The target was the tail terminator from Mycobacteriaceae.

Target sequence: MSRAAVLDLLRNDAELAALGTSTGWPPLVIVPNFEADQLPSKGAFVVVCWRHTDFEETVQENAERHIEIYFHVPVALSTDFGRIDNMIDRVDEIFAAVADSPAGVVGGDGYRLNYVGFEGRGPDVTDPGYKTICRQAAYMALSCKVIA

Starting minibinder: PSKEEIAREKMLKVAREAGLPEELAKDVNVERVANMSVEQILAVYKHLKKTGKLKIFLRIMRPP

Folding the sequences together gives this model.
């Protein structure tokens, strides 16, 4: 599974970073699965979750995975879901460009990300625990282990 | 067989299983096809078909 390529694509995108911050805000933070009791940031943050629903473990060369990405903006900073929509639109563009690369995107974990497809957006919600506005986006990703 | 012939045969399998015209295998993006299995190409096709984006599939499987 190409975890490294997904995180690198998001973390290295300057346009997404700009969309996730504003004057006086901390920079956008992008993290994998949220494991701490604390917020990842006092600014906007994005949590990338790799889901394994009912799949049996498969041969590692070919993998289909479901990715859920949660976009959070503290309500104290903004309640404008339009910002989250712009961030999701940019992530959709970042992932769509993977399909335009015949060589794929190779991560430091030795997997090539071949395709990421959009599956839908969840509703506009408020997360009372984190005190954020939040929206989820879902994707399907196809990767293979790079074999020499 | 050449890399181009291998890619053509792989894309012929995809076209037959997906019910697509076999002419799609006539001129393919060899690097793209080599980097994916038949199953992965079919998964891309099914996903793009389901989301109404079949023209993207046709574009990415053909040479640039």
């Amino acid at each position: 599974m190409s975890r490294a390529a997904v995180l690198d694509l998001l973390r290295n995108d300057a346009e997404l970073a700009a969309l996730g911050t504003s004057t006086g805000w901390p920079p956008l933070v992008i993290v994998p699965n949220f494991e701490a009791d604390q917020l990842p940031s006092k600014g906007a943050f994005v949590v990338v979750c790799w889901r394994h629903t009912d799949f049996e473990e498969t041969v590692q060369e070919n993998a289909e995975r479901h990715i859920e990405i949660y976009f959070h903006v503290p309500v104290a900073l903004s309640t404008d879901f339009g910002r989250i929509d712009n961030m999701i639109d940019r992530v959709d563009e970042i992932f769509a460009a993977v399909a335009d690369s015949p060589a794929g995107v190779v991560g430091g974990d030795g997997y090539r990300l071949n395709y990421v497809g959009f599956e839908g957006r969840g509703p506009d919600v408020t997360d009372p625990g984190y005190k954020t506005i939040c929206r989820q986006a879902a994707y399907m990703a196809l990767s293979c282990k790079v074999i020499a | 067989p050449s890399k181009e012939e291998i890619a053509r045969e792989k894309m012929l399998k995809v076209a037959r299983e997906a019910g697509l015209p076999e002419e799609l295998a006539k001129d393919v993006n060899v690097e793209r096809v080599a980097n994916m299995s038949v199953e992965q190409i079919l998964a891309v096709y099914k996903h793009l078909k389901k989301t109404g984006k079949l023209k993207i599939f046709l574009r990415i499987m053909r040479p640039p």

All structures and outcomes reported here were predicted by a model, and none was measured experimentally.

Trial 1 introduced p.Arg32Leu + p.Asn35Glu + p.His47Val into the starting binder, the initial reference. In helix 3, binder Arg32 had hydrogen-bonded to the backbone of target Ala99 and Ser101, and Asn35 to target Pro102, Arg112 and Asn114. His47, in helix 4, had bonded to target Tyr115 and lain against Gly117 and Met140. Predicted binding with these mutations worsened. The variant could not be placed reliably, and no single substitution could be blamed.

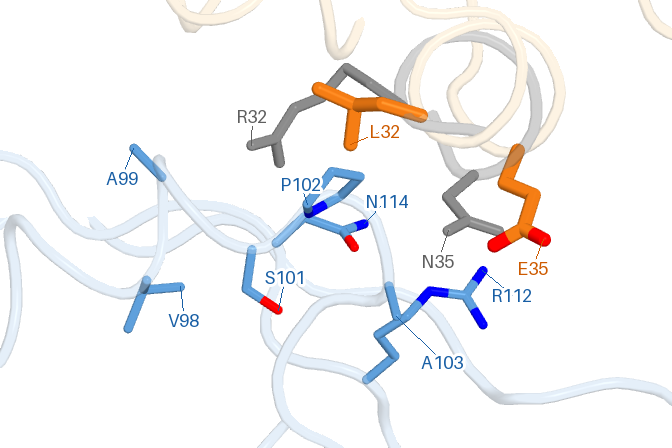
Mutations p.Arg32Leu + p.Asn35Glu, laid onto the reference pose near target Ala99, Pro102 and Asn114, with old side chains gray, new ones orange and target residues blue. Each close-up shows one of several predicted models, with close polar atoms joined by dashes; some don't hold up in repeat predictions, and the text doesn't count them.

Trial 2 tested p.Arg32His alone, replacing the arginine that bonded to the target backbone and rested on Ala99 and Pro102. In this model, the mutation appeared to leave the binder worse at binding. Its pose was uncertain, but the shorter, mostly neutral histidine probably could not reach the same backbone oxygens.

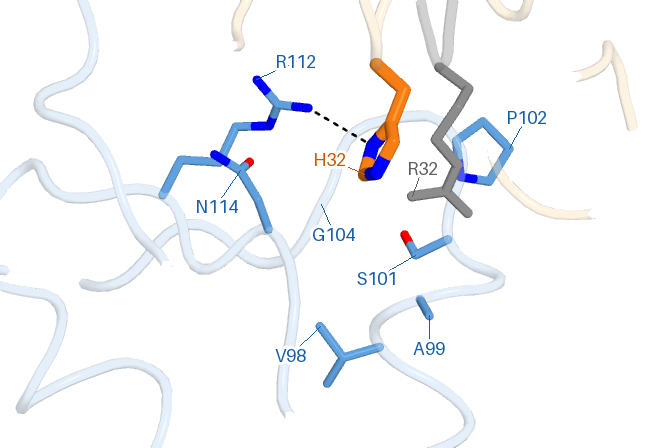
Mutation p.Arg32His near target Ala99, Ser101 and Pro102.

Trial 3 combined p.Gln40Asp + p.Leu48Ala in helix 4. Gln40 had hydrogen-bonded to target Asn114 and the Ser143 backbone and contacted Asn62 and Leu142, whereas Leu48 only grazed target Tyr115. The binder bearing both was predicted to engage the target less tightly than the reference. No dependable pose emerged, and either shortened side chain could have been responsible.

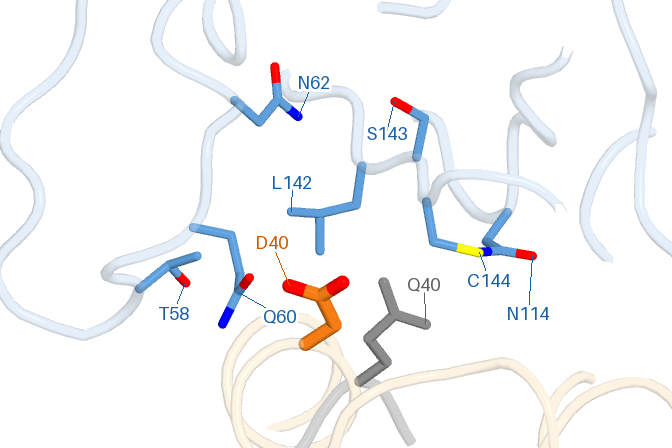
Mutation p.Gln40Asp near target Asn114, Leu142 and Ser143.

Trial 4 isolated p.Gln40Asp, again replacing the glutamine that bridged target Asn114 and Ser143. This variant was computed to engage the target less strongly than the reference did. Its placement also remained unresolved. Aspartate is one carbon shorter and may have been unable to span those partners.

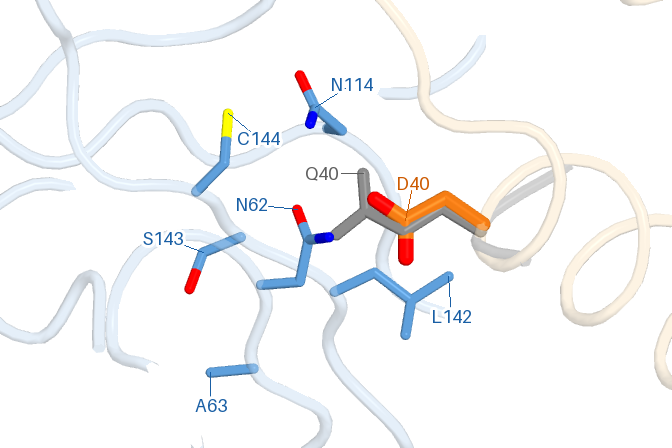
Mutation p.Gln40Asp, laid onto the reference pose near target Asn62, Asn114 and Ser143.

Trial 5 used p.Arg32Glu to reverse the charge of the side chain bonded to target Ala99 and Ser101. Predicted binding worsened greatly, and the model settled on no trustworthy arrangement. A carboxylate cannot donate hydrogen bonds to backbone carbonyls and would probably be repelled by them.

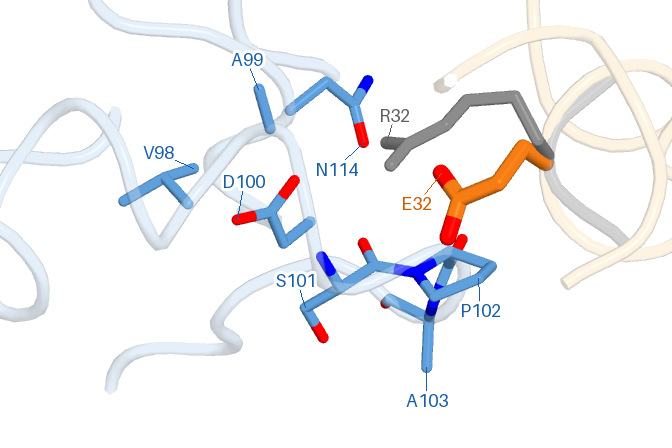
Mutation p.Arg32Glu, laid onto the reference pose near target Ala99, Asp100 and Ser101.

Trial 6 introduced p.Asn29Glu + p.Glu31Ala + p.Met36Leu in and around helix 3. Asn29 had touched target Pro102, Glu31 target Pro102 and Ala103, and Met36 target Asn114. In the model, the set appeared to leave the binder worse at binding. Without a reliable pose, the cause remained unclear.

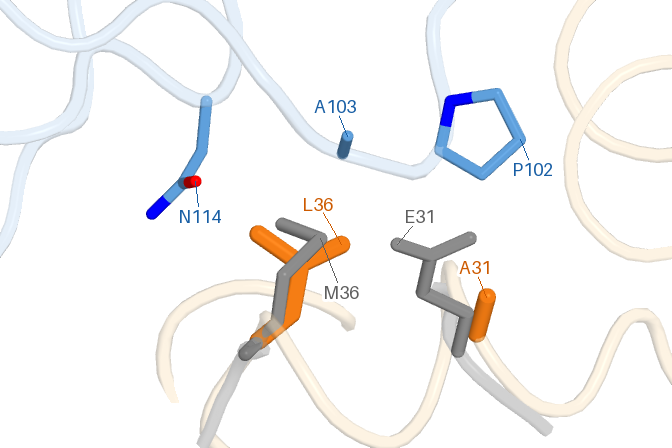
Mutations p.Glu31Ala + p.Met36Leu near target Pro102, Ala103 and Asn114.

Trial 7 tested p.Arg32Lys, exchanging the guanidinium group bonded to target Ala99 and Ser101 for an amine. The binder bearing it was predicted to engage the target more tightly than the reference, and became the new reference. Lys32 bonded to the backbone of target Val98, Ala99, Ser101 and Asn114 and still rested on Pro102. Binder His47 also gained contact with target Glu119, and binder Ile60 with target Tyr115. The compact, positive amine probably fitted better among the carbonyls where the target helix ends.

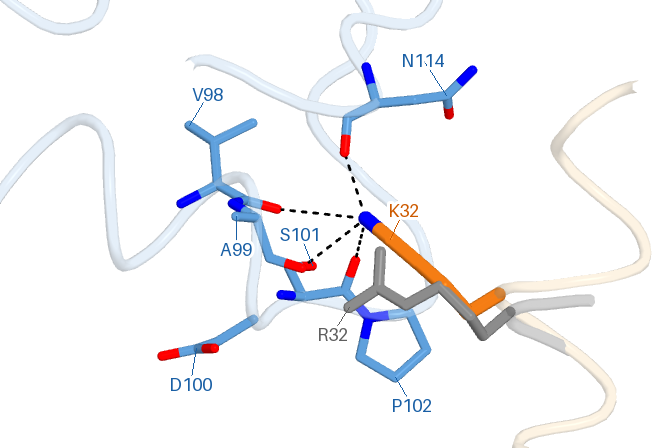
Mutation p.Arg32Lys near target Val98, Ala99, Ser101 and Asn114.

Trial 8 combined p.Glu39His + p.Val44Met in helix 4. Glu39 had no persistent target contact, and Val44 lay against target Tyr115. The variant was computed to engage the target more strongly than the reference did, and both mutations were carried forward. His39 met target Glu64 and Met44 stayed on Tyr115, although the Lys32 bond to target Val98 and the Ile60 contact with Tyr115 lapsed. Removing an acid near target glutamates may have helped, as may a more flexible partner for the tyrosine ring, but the effects were not separated.

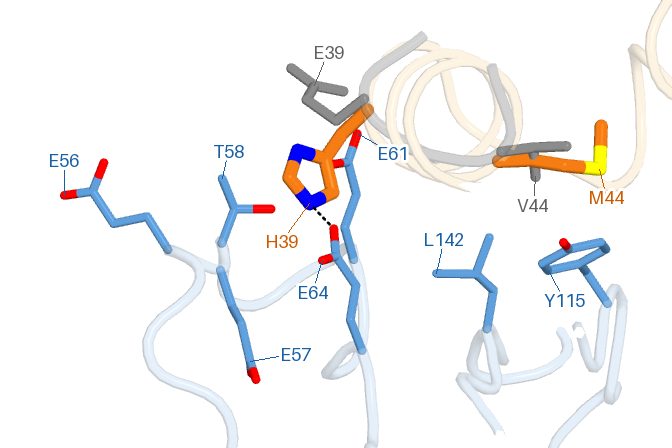
Mutations p.Glu39His + p.Val44Met near target Glu64, Tyr115 and Leu142.

Trial 9 applied p.Met44Leu to the methionine resting on target Tyr115. Predicted binding worsened sharply. Leu44 still touched Tyr115, so the contacts did not explain the loss. An unbranched side chain may conform to the ring better than a branched one.

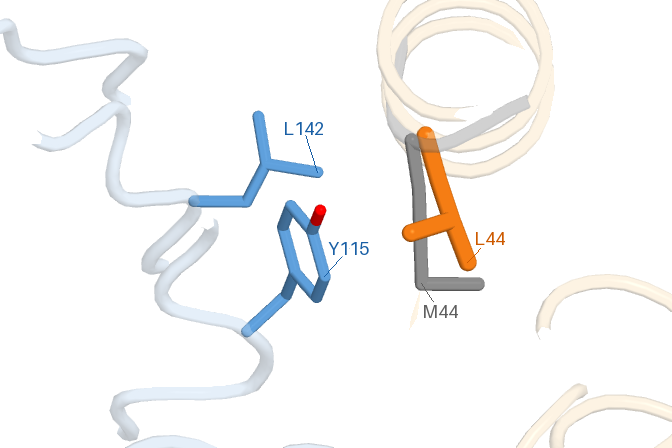
Mutation p.Met44Leu near target Tyr115 and Leu142.

Trial 10 introduced p.Asn35His + p.His39Glu + p.Met44Ile. Asn35 had bonded to the target Pro102 backbone and, through its own backbone, to Asn114. His39 had touched target Glu64, and Met44 target Tyr115. In this model, the mutations appeared to leave the binder far worse at binding. His35 lay against target Arg112 without either bond, Glu39 only brushed target Glu57, and Ile44 touched target Tyr115 and Leu142. Binder Asn29 lost target Pro102, while Lys32 gained bonds to target Val98 and Pro102. The lost asparagine bonds, restored acid and branching at position 44 were all plausible causes.

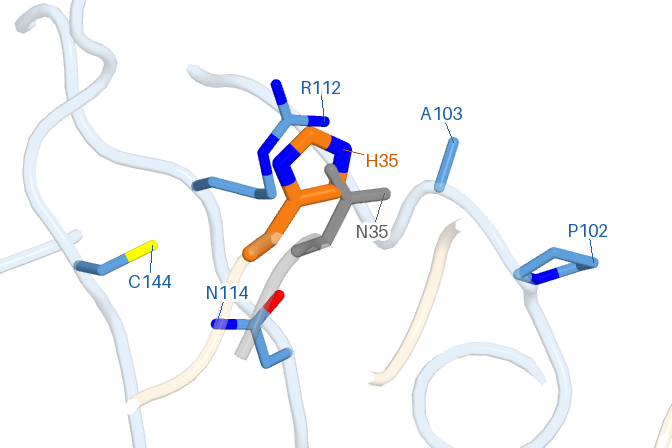
Mutation p.Asn35His near target Pro102, Arg112 and Asn114.

Trial 11 tested p.His39Arg at the residue touching target Glu64. The binder bearing it was predicted to engage the target about as tightly as the reference, which was retained. Arg39 contacted target Glu56 instead, without a salt bridge, suggesting that the Glu64 contact was dispensable and that positive charge added little here.

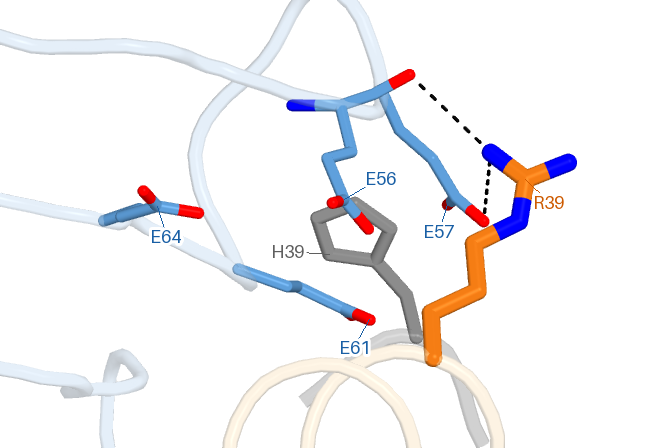
Mutation p.His39Arg near target Glu56 and Glu64.

Trial 12 applied p.Arg59Val in helix 5, where the arginine formed a salt bridge with target Asp100. The variant was computed to engage the target about as strongly as the reference did, and was not adopted. Val59 made no lasting target contact. The bridge probably contributed little, as is common for ion pairs exposed to water.

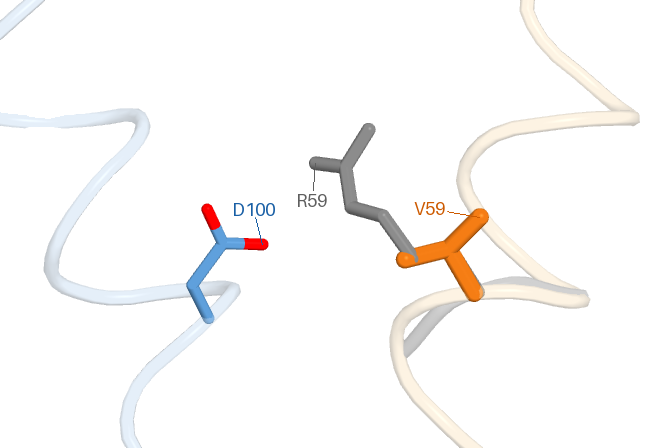
Mutation p.Arg59Val near target Asp100.

Trial 13 combined p.Asn35Ile + p.Leu48Lys. Asn35 had bonded to target Pro102 and Asn114, and Leu48 by then rested on target Tyr115. Predicted binding worsened greatly. Ile35 contacted target Ala103 and bonded through its backbone to Arg112 and Asn114, but lacked the Pro102 bond, while Lys48 remained on Tyr115. Binder Asn29 and Glu31 lost target Pro102 and Ala103, respectively. Either the missing amide or the new charge beside the ring could have been costly.

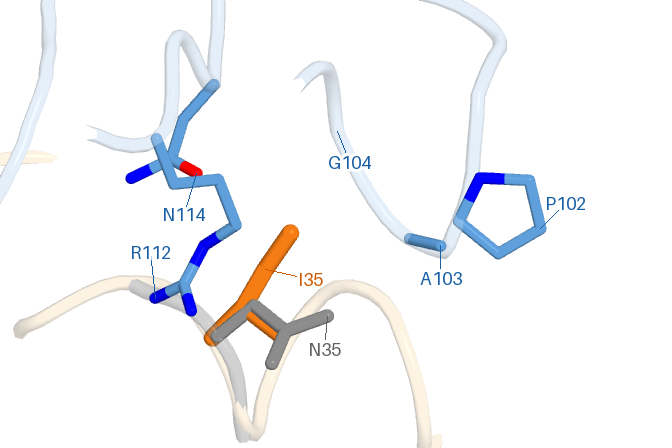
Mutation p.Asn35Ile near target Pro102, Ala103, Arg112 and Asn114.

Trial 14 introduced p.Glu31Lys + p.Asn35Met + p.Ala43Leu. Glu31 had lain against target Pro102 and Ala103, Asn35 had bonded to Pro102, and Ala43, in helix 4, had touched target Leu142. In the model, the set appeared to leave the binder much worse at binding. Lys31 kept the same partners, Leu43 added target Glu64, and Lys32 regained target Val98. Met35 made backbone bonds to target Arg112 and Asn114 but none to Pro102. That loss may again have mattered, although the charge reversal or crowding at position 43 could not be excluded.

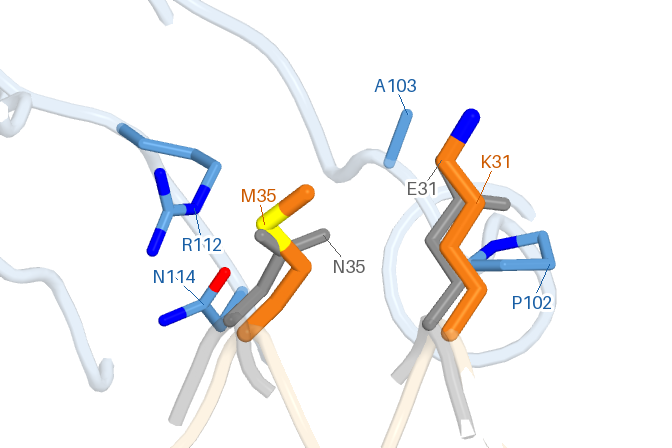
Mutations p.Asn35Met + p.Glu31Lys near target Pro102, Ala103 and Arg112.

Trial 15 tested p.Lys32Trp at the lysine bonded to the backbone of target Ala99, Ser101 and Asn114. The binder bearing it was predicted to engage the target far less tightly than the reference. Trp32 rested on target Pro102 with none of those bonds. Binder Asn35 gained a backbone bond to target Arg112, but Asn29 lost Pro102, Glu31 lost Ala103 and His47 lost its bond to Glu119. A bulky, neutral ring apparently could not replace the amine and may have shifted the interface.

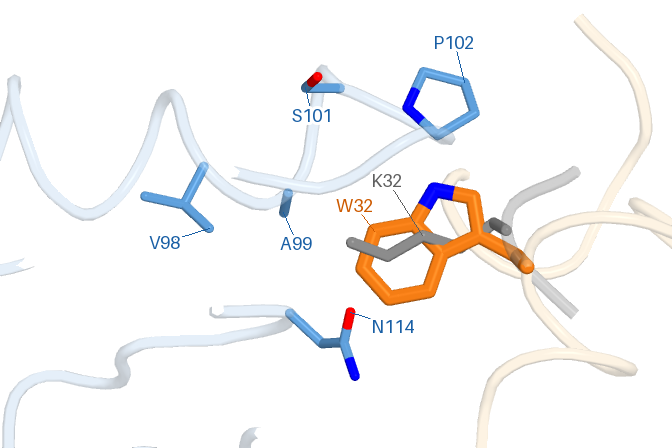
Mutation p.Lys32Trp near target Ala99, Ser101, Pro102 and Asn114.

Trial 16 applied p.Glu31Gln to the residue lying against target Pro102 and Ala103. The variant was computed to engage the target roughly as strongly as the reference did, and was not kept. Gln31 preserved both contacts, suggesting that they did not depend on the negative charge.

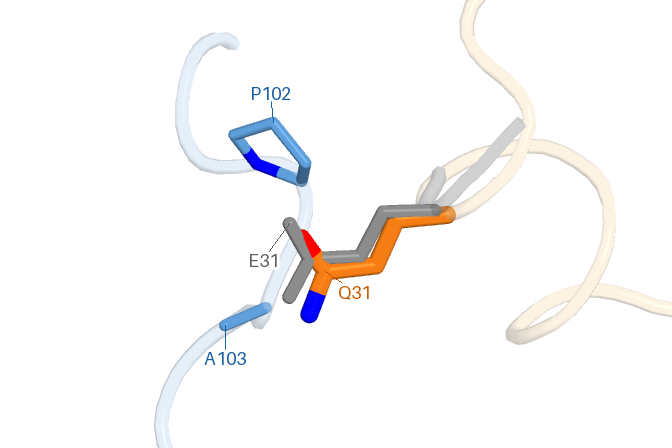
Mutation p.Glu31Gln near target Pro102 and Ala103.

Trial 17 combined p.Lys32Trp + p.Asn35Tyr + p.Met44Tyr. Lys32 and Asn35 had both bonded to the target backbone around Pro102, and Met44 had rested on target Tyr115. Predicted binding worsened sharply, and no credible pose was obtained. Tryptophan had already been unfavorable alone, so the effect of the tyrosines could not be judged.

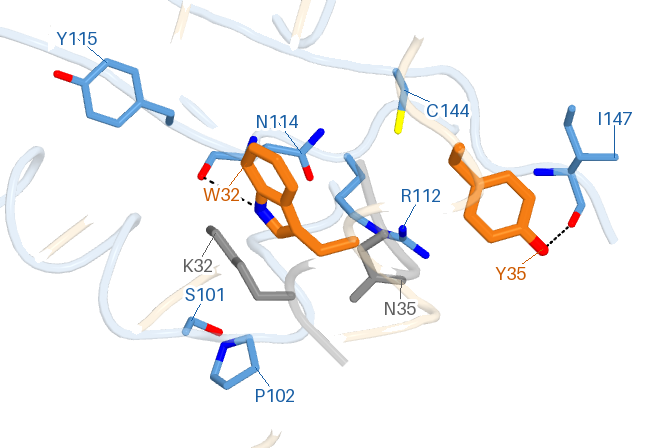
Mutations p.Lys32Trp + p.Asn35Tyr near target Pro102, Arg112 and Asn114.

Trial 18 introduced p.Arg8Lys + p.Glu9Lys + p.Gln40Glu. Arg8 and Glu9, in helix 1, had no steady hold on the target, while Gln40 had bonded to target Asn114 and Ser143 and touched Leu142. In this model, the mutations appeared to leave the binder better at binding, and the variant became the reference. Glu40 kept both bonds and lay against target Ser143 and Cys144 instead of Leu142, and Lys32 regained its bond to target Val98. Glutamate has the reach of glutamine, so length rather than charge probably explained the earlier result with aspartate. Neither new lysine made a steady contact, but indirect or electrostatic effects remained possible, so Glu40 could not be credited alone.

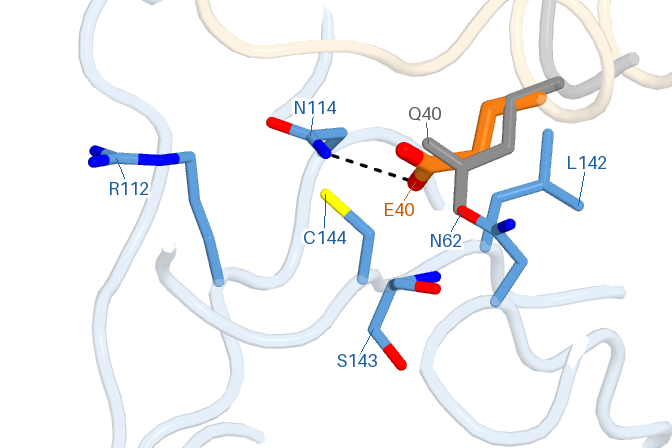
Mutation p.Gln40Glu near target Asn114, Ser143 and Cys144.

This variant was the best overall, carrying p.Arg8Lys + p.Glu9Lys + p.Arg32Lys + p.Glu39His + p.Gln40Glu + p.Val44Met. It was predicted to bind far better than the starting design, with a confidently modelled interface.

Final sequence: PSKEEIAKKKMLKVAREAGLPEELAKDVNVEKVANMSVHEILAMYKHLKKTGKLKIFLRIMRPP

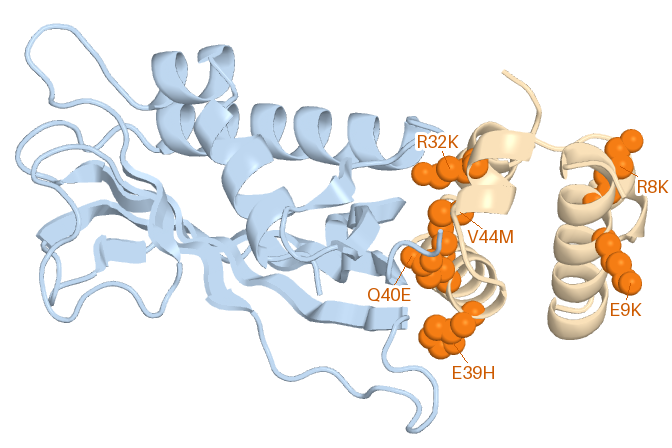
The final complex, with the target pale blue, the binder pale orange and side chains that differ from the start shown as orange spheres.

Overall, the predictions favored polar anchors from binder helices 3 and 4, combined with hydrophobic packing on target Tyr115. The clearest preference was for lysine at binder position 32, donating hydrogen bonds to the target backbone at Val98, Ala99, Ser101 and Asn114. Arginine served less well, and histidine, glutamate and tryptophan were disfavored. Position 40 favored glutamate or glutamine, long enough to reach target Asn114 and Ser143, over aspartate. Position 44 favored methionine against Tyr115, where even leucine was strongly disfavored.

The predictions also supported keeping binder Asn35 bonded to target Pro102, His47 bonded to target Tyr115 and Glu119, and Ala43 and Leu48 against target Leu142 and Tyr115, respectively, although these were only ever replaced alongside other mutations. The edges appeared more tolerant, accepting glutamine at binder position 31, arginine at 39 and valine at 59. The changes to avoid were those that removed an anchoring hydrogen bond, shortened the side chain at 40 or replaced the methionine at 44.